Designing a minibinder against a DUF985 domain-containing protein

The target is a DUF985 domain-containing protein from Pseudomonadota.

Target sequence: MSIVKSLIEYHKMIPHPEGGHYVEVFKNKDVSHIYFLLEGHEHSHWHRITKNETVHFYSGDPLEIYTSKDGEEFETNQIGSNNNFIYSIEKNTWFAMKPKGKYSLIGCTVAPAFEFEDLELAPKDWKPSKFNLSLK

Starting binder sequence: GVKIDEEELMAMSEEEAREYIEKAVEELEKEVAEKIKAGKVDPDKVYNMEALIGLILKYIAVAPNYEAKKDLYRSLVVVLKRLQRLLQ

Predicted complex (target, then binder):
């Protein structure tokens, strides 16, 4: 059994519609935490939320995180290498994530706690206008 | 238009809530389709809300118990009302 399959089964993760697998590990009104696993053939789709989100690297290959505050310019950040383990995404920032290898296991913390009405999924095939990298 | 009352919904049995939500979603999706066809609403402005409705419904289908479903219904009501406002 692969390490990815073992992690998914052990933590009872389910498919996430924006890509990957996830499980909620804690939630109250002040904070929510999930495990999130992306395989190398997957990426999270462009989205934003109306609350701050912090991404924590736990295991696997480094994860690239792309952000855009204005929907035009973008920044690239990486966690899981060079002693970079955490990245905080300010509310209302577009972002997407892609593993640099076989998989990345991360934690996502949202405060106040995540609700689905906080989420905005980008239109199909949308990306920041200057984004010129491949998420495939 | 579709009338959605969160307090009534939260007081319903699980089967009543499911039927209430199914009817509300069906009626609102029909109105969206009609207004897009009539050119009265930009499809790109409603796409996100429709995608989010679909997403929340998927999570409701796999929720472990009725209390978890009720939390998701609250989120769904917010999104449905946002979509209604976009159709005005």

Every structure and every verdict on binding here is a computed prediction, and none has been measured.

What happens when the binder's serine 75, in helix 4, is mutated to tyrosine?

Prediction: The calculation strongly disfavors it. Ser75 hydrogen bonds to the target's Glu117, whereas the tyrosine design cannot be placed on the target with confidence. Tyrosine keeps a hydroxyl but carries it on a large ring, which may not fit here. The starting design remains the running best.

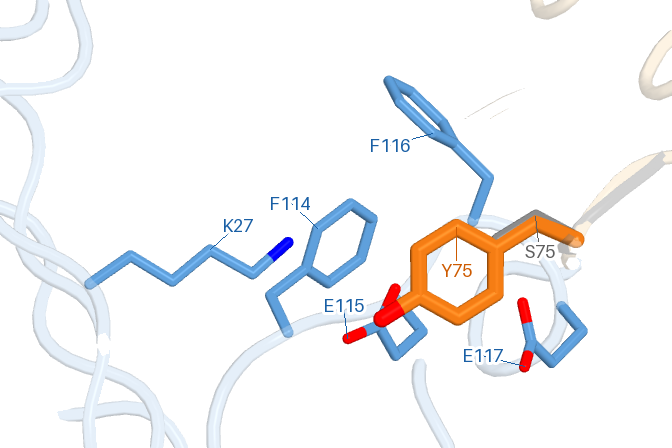
Serine 75 to tyrosine, overlaid on the earlier pose, with the old side chain gray, the new one orange and target residues, including Phe116 and Glu117, blue. These views use one predicted model apiece and draw its polar contacts as dashes; some don't hold up in repeat predictions, and the text doesn't count them.

How does tyrosine 59 to methionine, in the binder's helix 3, fare?

Prediction: This design is favored and becomes the running best. Met59 rests against the target's Pro17, Tyr22 and Phe116, just as the tyrosine does, and a flexible, nonpolar chain may settle among those rings more easily. Elsewhere, binder Asn48 gains a hydrogen bond to the target backbone at Leu119, while target Glu117 loses its packing with binder Val79 and its backbone hydrogen bond with binder Arg82.

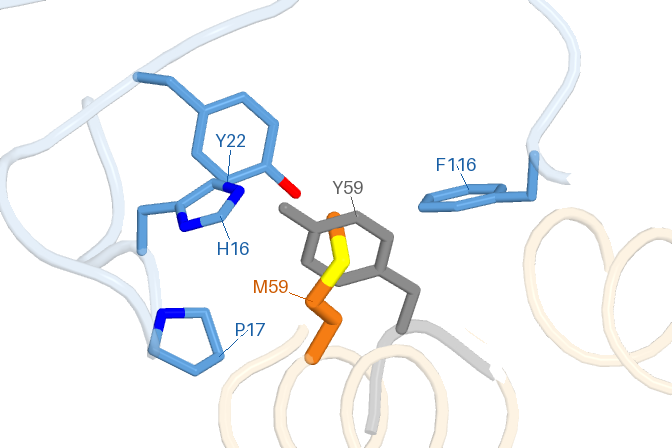
Tyrosine 59 to methionine, with the target's His16, Pro17, Tyr22 and Phe116.

What about valine 62 to leucine, farther along helix 3?

Prediction: The calculation favors it, and Leu62 joins Met59 in the running best. Valine only grazes the target's Ile14 and Pro15, while leucine sits against Pro15 and Pro17. Its extra carbon probably supplies the reach needed to meet these nonpolar rings.

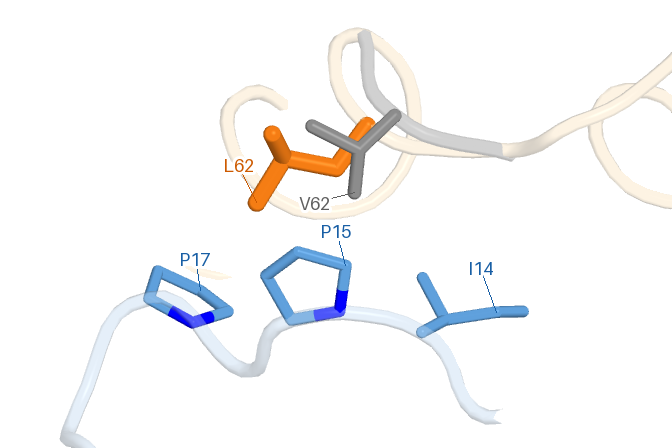
Valine 62 to leucine, beside the target's Ile14, Pro15 and Pro17.

What comes of combining leucine 55 to tyrosine and isoleucine 56 to methionine in helix 3 with arginine 82 to leucine in helix 4?

Prediction: The combination is strongly disfavored and is dropped. In the running best, binder Leu55 contacts the target's Pro17, Phe116 and Leu121, binder Ile56 also meets Phe116, and binder Arg82 forms a salt bridge with target Glu117. The new design yields no reliable complex. Leucine cannot make that salt bridge, but the blame cannot be assigned to any one mutation.

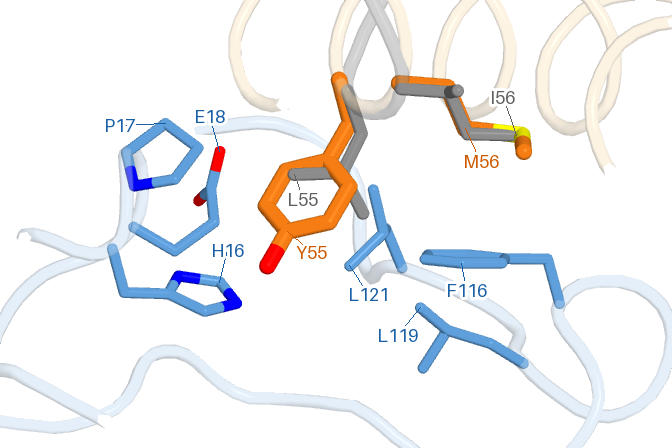
Leucine 55 to tyrosine and isoleucine 56 to methionine, overlaid on the earlier pose near the target's Pro17, Phe116 and Leu121.

How does a design do with leucine 55 to phenylalanine in helix 3, plus leucine 72 to phenylalanine and serine 75 to phenylalanine in helix 4?

Prediction: It is heavily disfavored, and the running best stands. The original residues all lie against the target's Phe116, and with the replacements no dependable binding arrangement emerges. The added rings may crowd one another around that same target side chain.

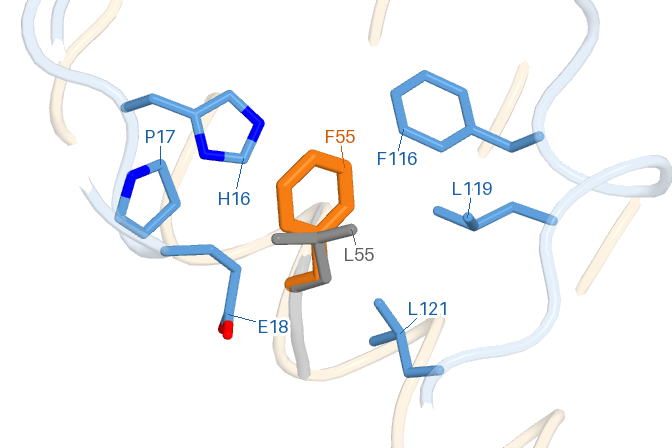
Leucine 55 to phenylalanine, superimposed on the earlier pose with the target's His16, Pro17, Phe116 and Leu121.

What if the binder takes leucine 52 to histidine and lysine 58 to tyrosine in helix 3, with proline 64 to isoleucine in the following loop?

Prediction: The calculation strongly disfavors the set, so none is kept. Beforehand, these positions touch the target's Leu119, Pro17 and Ile14, respectively. Afterward, the binder's placement is uncertain. Putting a polar ring at a nonpolar contact, removing a positive charge and loosening a loop could each contribute.

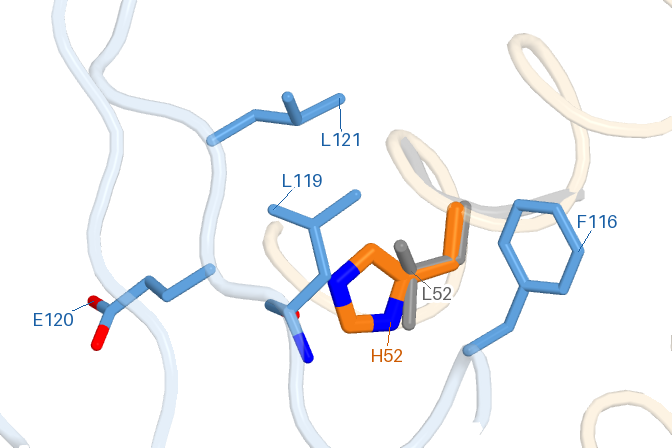
Leucine 52 to histidine, overlaid on the earlier pose by the target's Phe116, Leu119, Glu120 and Leu121.

What does leucine 55 to tyrosine do on its own?

Prediction: It is strongly disfavored, so Leu55 stays. Leucine contacts the target's Pro17, Phe116 and Leu121. Tyrosine gives up Pro17, adds His16 and Leu119, and hydrogen bonds to His16. These plausible-looking contacts do not explain the drop, but the mutation is damaging enough that it could account for the result of the earlier combination containing it.

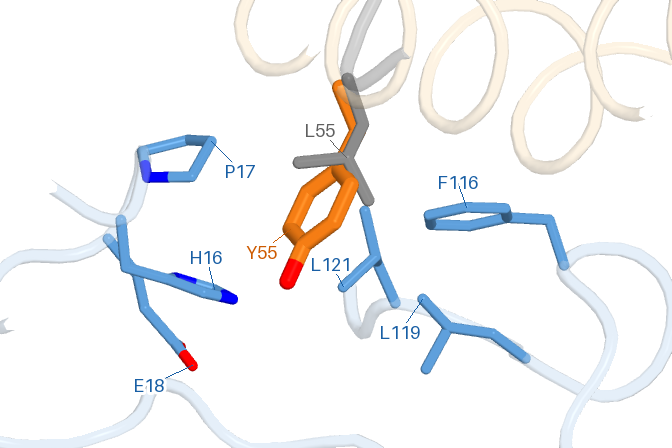
Leucine 55 to tyrosine, among the target's His16, Pro17, Phe116, Leu119 and Leu121.

Does lysine 58 to arginine, in helix 3, change the picture?

Prediction: The calculation rates it about the same, and Lys58 is retained. Both side chains lie against the target's Pro17. Arginine adds a salt bridge to target Glu18, while binder Leu55 loses its contact with Pro17, so the gain and loss may cancel.

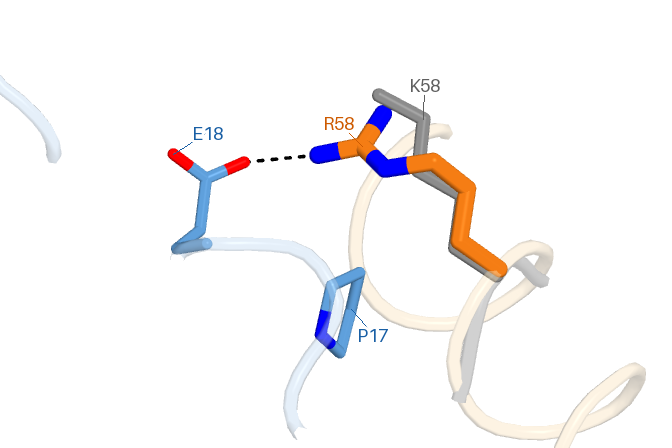
Lysine 58 to arginine, next to the target's Pro17 and Glu18.

How about asparagine 48 to arginine, earlier in helix 3?

Prediction: This one is disfavored and set aside. Binder Asn48 hydrogen bonds to the target backbone at Leu119 and Leu121 and leans on Glu120. Arginine trades those hydrogen bonds for a salt bridge with Glu120 and comes close to the target's own Arg48. The lost bonds and the neighboring positive charge probably outweigh the new pairing.

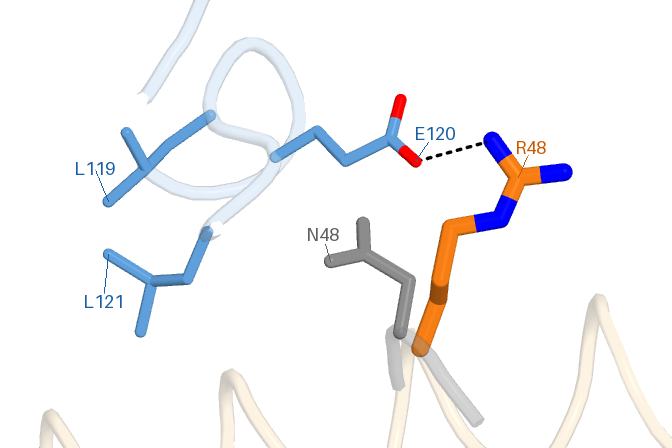
Asparagine 48 to arginine, alongside the target's Leu119, Glu120 and Leu121.

What follows from leucine 52 to isoleucine and isoleucine 53 to valine in helix 3, together with valine 78 to lysine in helix 4?

Prediction: The design is favored by the calculation, and all three mutations enter the running best. Where Leu52 meets only the target's Leu119, Ile52 also reaches Phe116 and Leu121. Position 78 exchanges packing against target Glu117 for a salt bridge with Glu115. Position 53 has no lasting target contact either way, and binder Leu55 loses touch with target Pro17. Broader nonpolar packing and the new charge pair are both reasonable explanations, though this design cannot separate them.

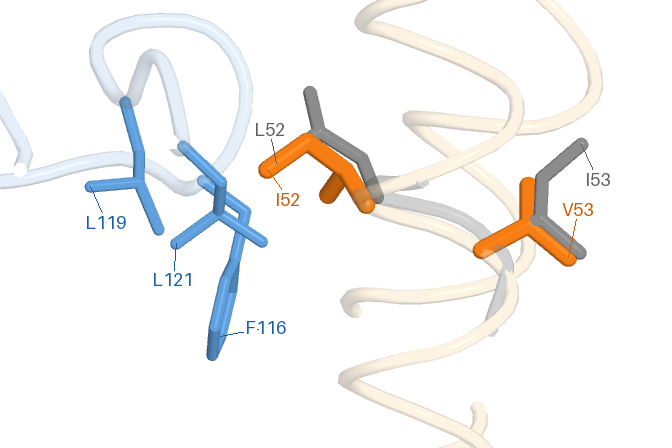
Leucine 52 to isoleucine and isoleucine 53 to valine, with the target's Phe116, Leu119 and Leu121.

What if helix 3 carries alanine 51 to phenylalanine, isoleucine 52 to tyrosine and leucine 62 to isoleucine?

Prediction: The calculation heavily disfavors this design, leaving the running best unchanged. Binder Ala51 just brushes target Leu121, binder Ile52 covers the target's Phe116, Leu119 and Leu121, and binder Leu62 meets its Pro15 and Pro17. The mutated binder finds no convincing position. Adjacent aromatic rings may overfill the space near Leu121, although the altered branching at 62 could also matter.

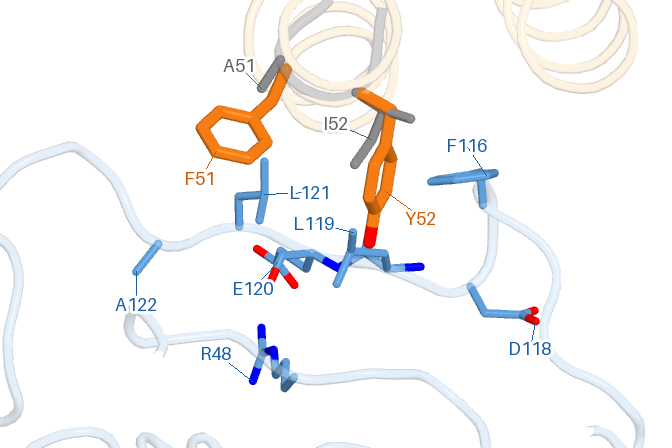
Isoleucine 52 to tyrosine and alanine 51 to phenylalanine, overlaid on the earlier pose near the target's Phe116, Leu119 and Leu121.

How do isoleucine 56 to lysine in helix 3, and leucine 72 to phenylalanine and lysine 78 to arginine in helix 4, fare together?

Prediction: They are strongly disfavored and are not carried forward. In the running best, position 56 rests on the target's Phe116, position 72 skims its Tyr22, and position 78 pairs with its Glu115. There is no trustworthy complex from which to read the new contacts. Burying a charge against Phe116 is one suspect, and another is the phenylalanine at 72, shared with an earlier disfavored design.

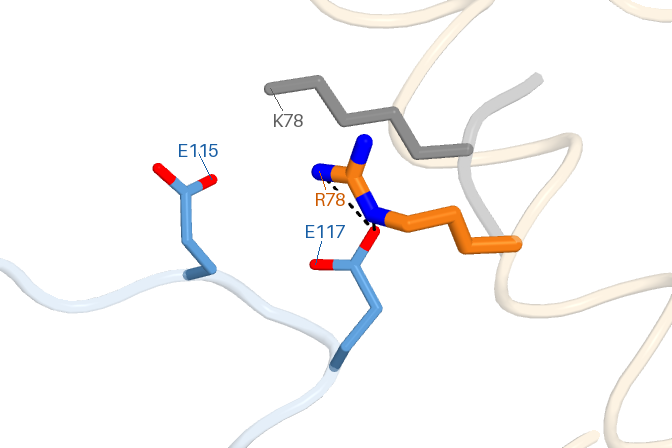
Lysine 78 to arginine, with the target's Glu115 and Glu117.

What is the effect of glutamate 15 to lysine, in the binder's helix 2?

Prediction: It is neither favored nor disfavored, and the running best holds. Neither residue keeps contact with the target, which is probably why even a charge reversal makes little difference.

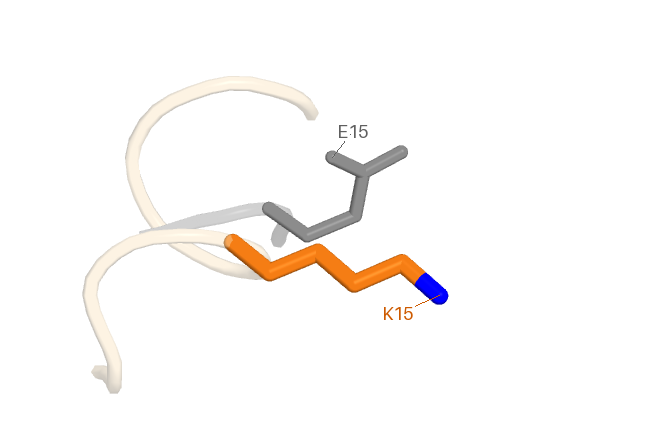
Glutamate 15 to lysine, with no target residue near enough to show.

And methionine 12 to leucine, in a loop of the binder?

Prediction: The result is about level with the running best, which keeps Met12. One nonpolar side chain replaces another, and neither engages the target in a sustained way.

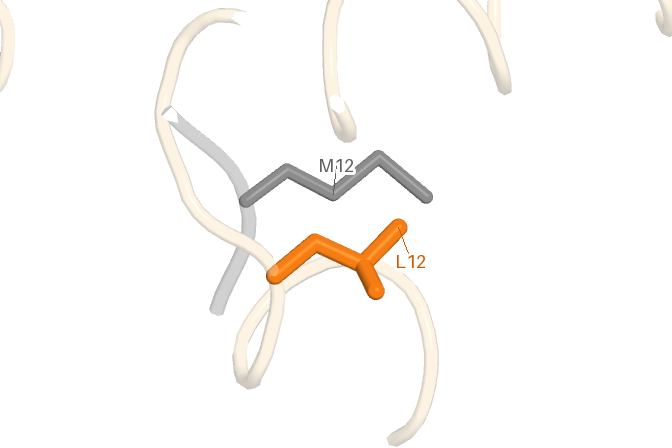
Methionine 12 to leucine, with no target residue within drawing range.

What does lysine 58 to tyrosine do by itself?

Prediction: The calculation strongly disfavors it, so Lys58 remains. In the current running best, this lysine lies on the target's Pro17 and also forms a salt bridge with Glu18. Tyrosine keeps only the Pro17 contact. Binder Leu55 shifts from target Leu121 to Pro17 and Phe116, binder Leu62 loses Pro17, and binder Arg82 loses target Glu117. Since arginine is tolerated here, the position seems to suit a flexible, positive side chain.

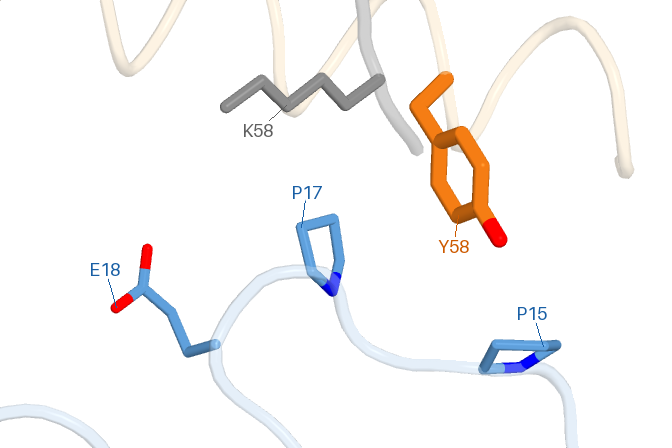
Lysine 58 to tyrosine, beside the target's Pro15, Pro17 and Glu18.

Where does aspartate 44 to glutamate, in helix 3, leave the design?

Prediction: The calculation sees essentially no change, and Asp44 stays. The mutation lengthens the side chain while preserving its charge, and neither version makes a persistent target contact.

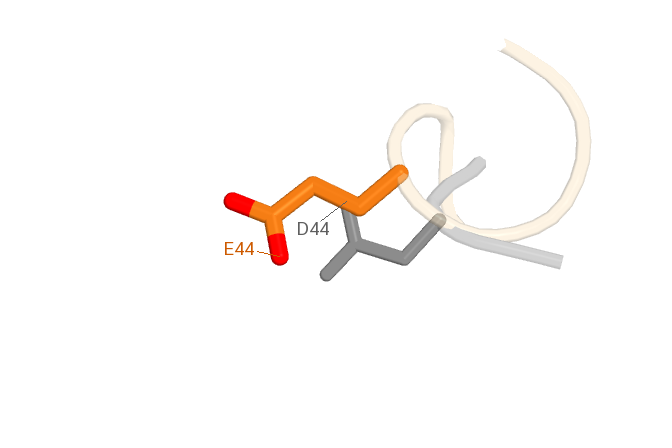
Aspartate 44 to glutamate, with no target residue close enough to appear.

How does leucine 55 to phenylalanine fare alone?

Prediction: It is disfavored by the calculation, and leucine is kept. By now binder Leu55 rests only on the target's Leu121, while phenylalanine also reaches His16, Pro17, Glu18, Phe116 and Leu119. The wider contact does not explain the result. With tyrosine also disfavored here, an aromatic ring may simply be too bulky or rigid to sit comfortably.

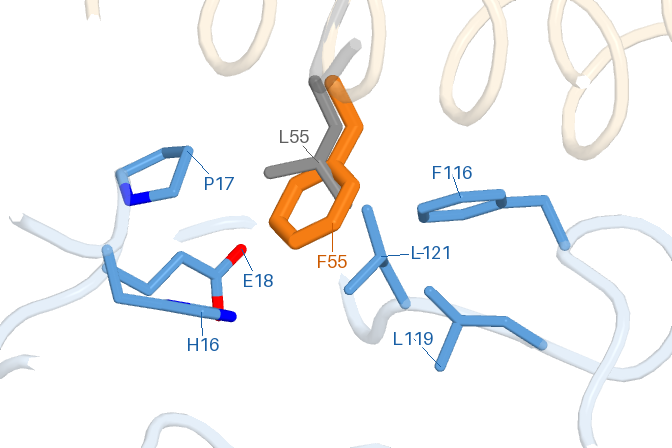
Leucine 55 to phenylalanine, amid the target's His16, Pro17, Glu18, Phe116, Leu119 and Leu121.

The best design overall carries leucine 52 to isoleucine, isoleucine 53 to valine, tyrosine 59 to methionine, valine 62 to leucine and valine 78 to lysine. The calculation strongly favors it over the start and predicts its interface with confidence.

Final binder sequence: GVKIDEEELMAMSEEEAREYIEKAVEELEKEVAEKIKAGKVDPDKVYNMEAIVGLILKMIALAPNYEAKKDLYRSLVKVLKRLQRLLQ

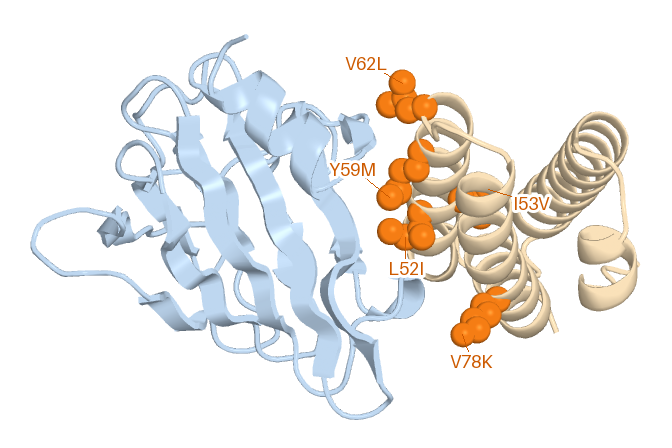
The whole final complex, with the target pale blue, the binder pale orange and the side chains that differ from the start as orange spheres.

Against this target, the predictions favor a helix 3 face of medium-sized, nonaromatic, hydrophobic side chains. The binder's Ile52, Leu55 and Ile56 cover the target patch formed by Phe116, Leu119 and Leu121. A flexible Met59 fits among the target's Pro17, Tyr22 and Phe116, and binder Leu62 has the length to reach target Pro15 and Pro17. In the adjoining loop, binder Pro64 meets target Ile14.

Around that core, the predictions favor well-matched polar groups. Binder Asn48 hydrogen bonds to the target backbone at Leu119 and Leu121, and lysine or arginine at 58 pairs with target Glu18. From helix 4, Lys78 pairs with target Glu115, though it is favored only as part of a combination. Binder Arg82 lies against target Glu117, and the binder's small Ser75 tucks against Phe116.

The predictions argue against aromatic rings at binder position 55, tyrosine at 58 or 75, and arginine at 48, while the single mutations away from the interface change little. Extra contacts alone do not promise better predicted binding: on this surface, the size and shape of a side chain appear to matter more than how much of the target it touches.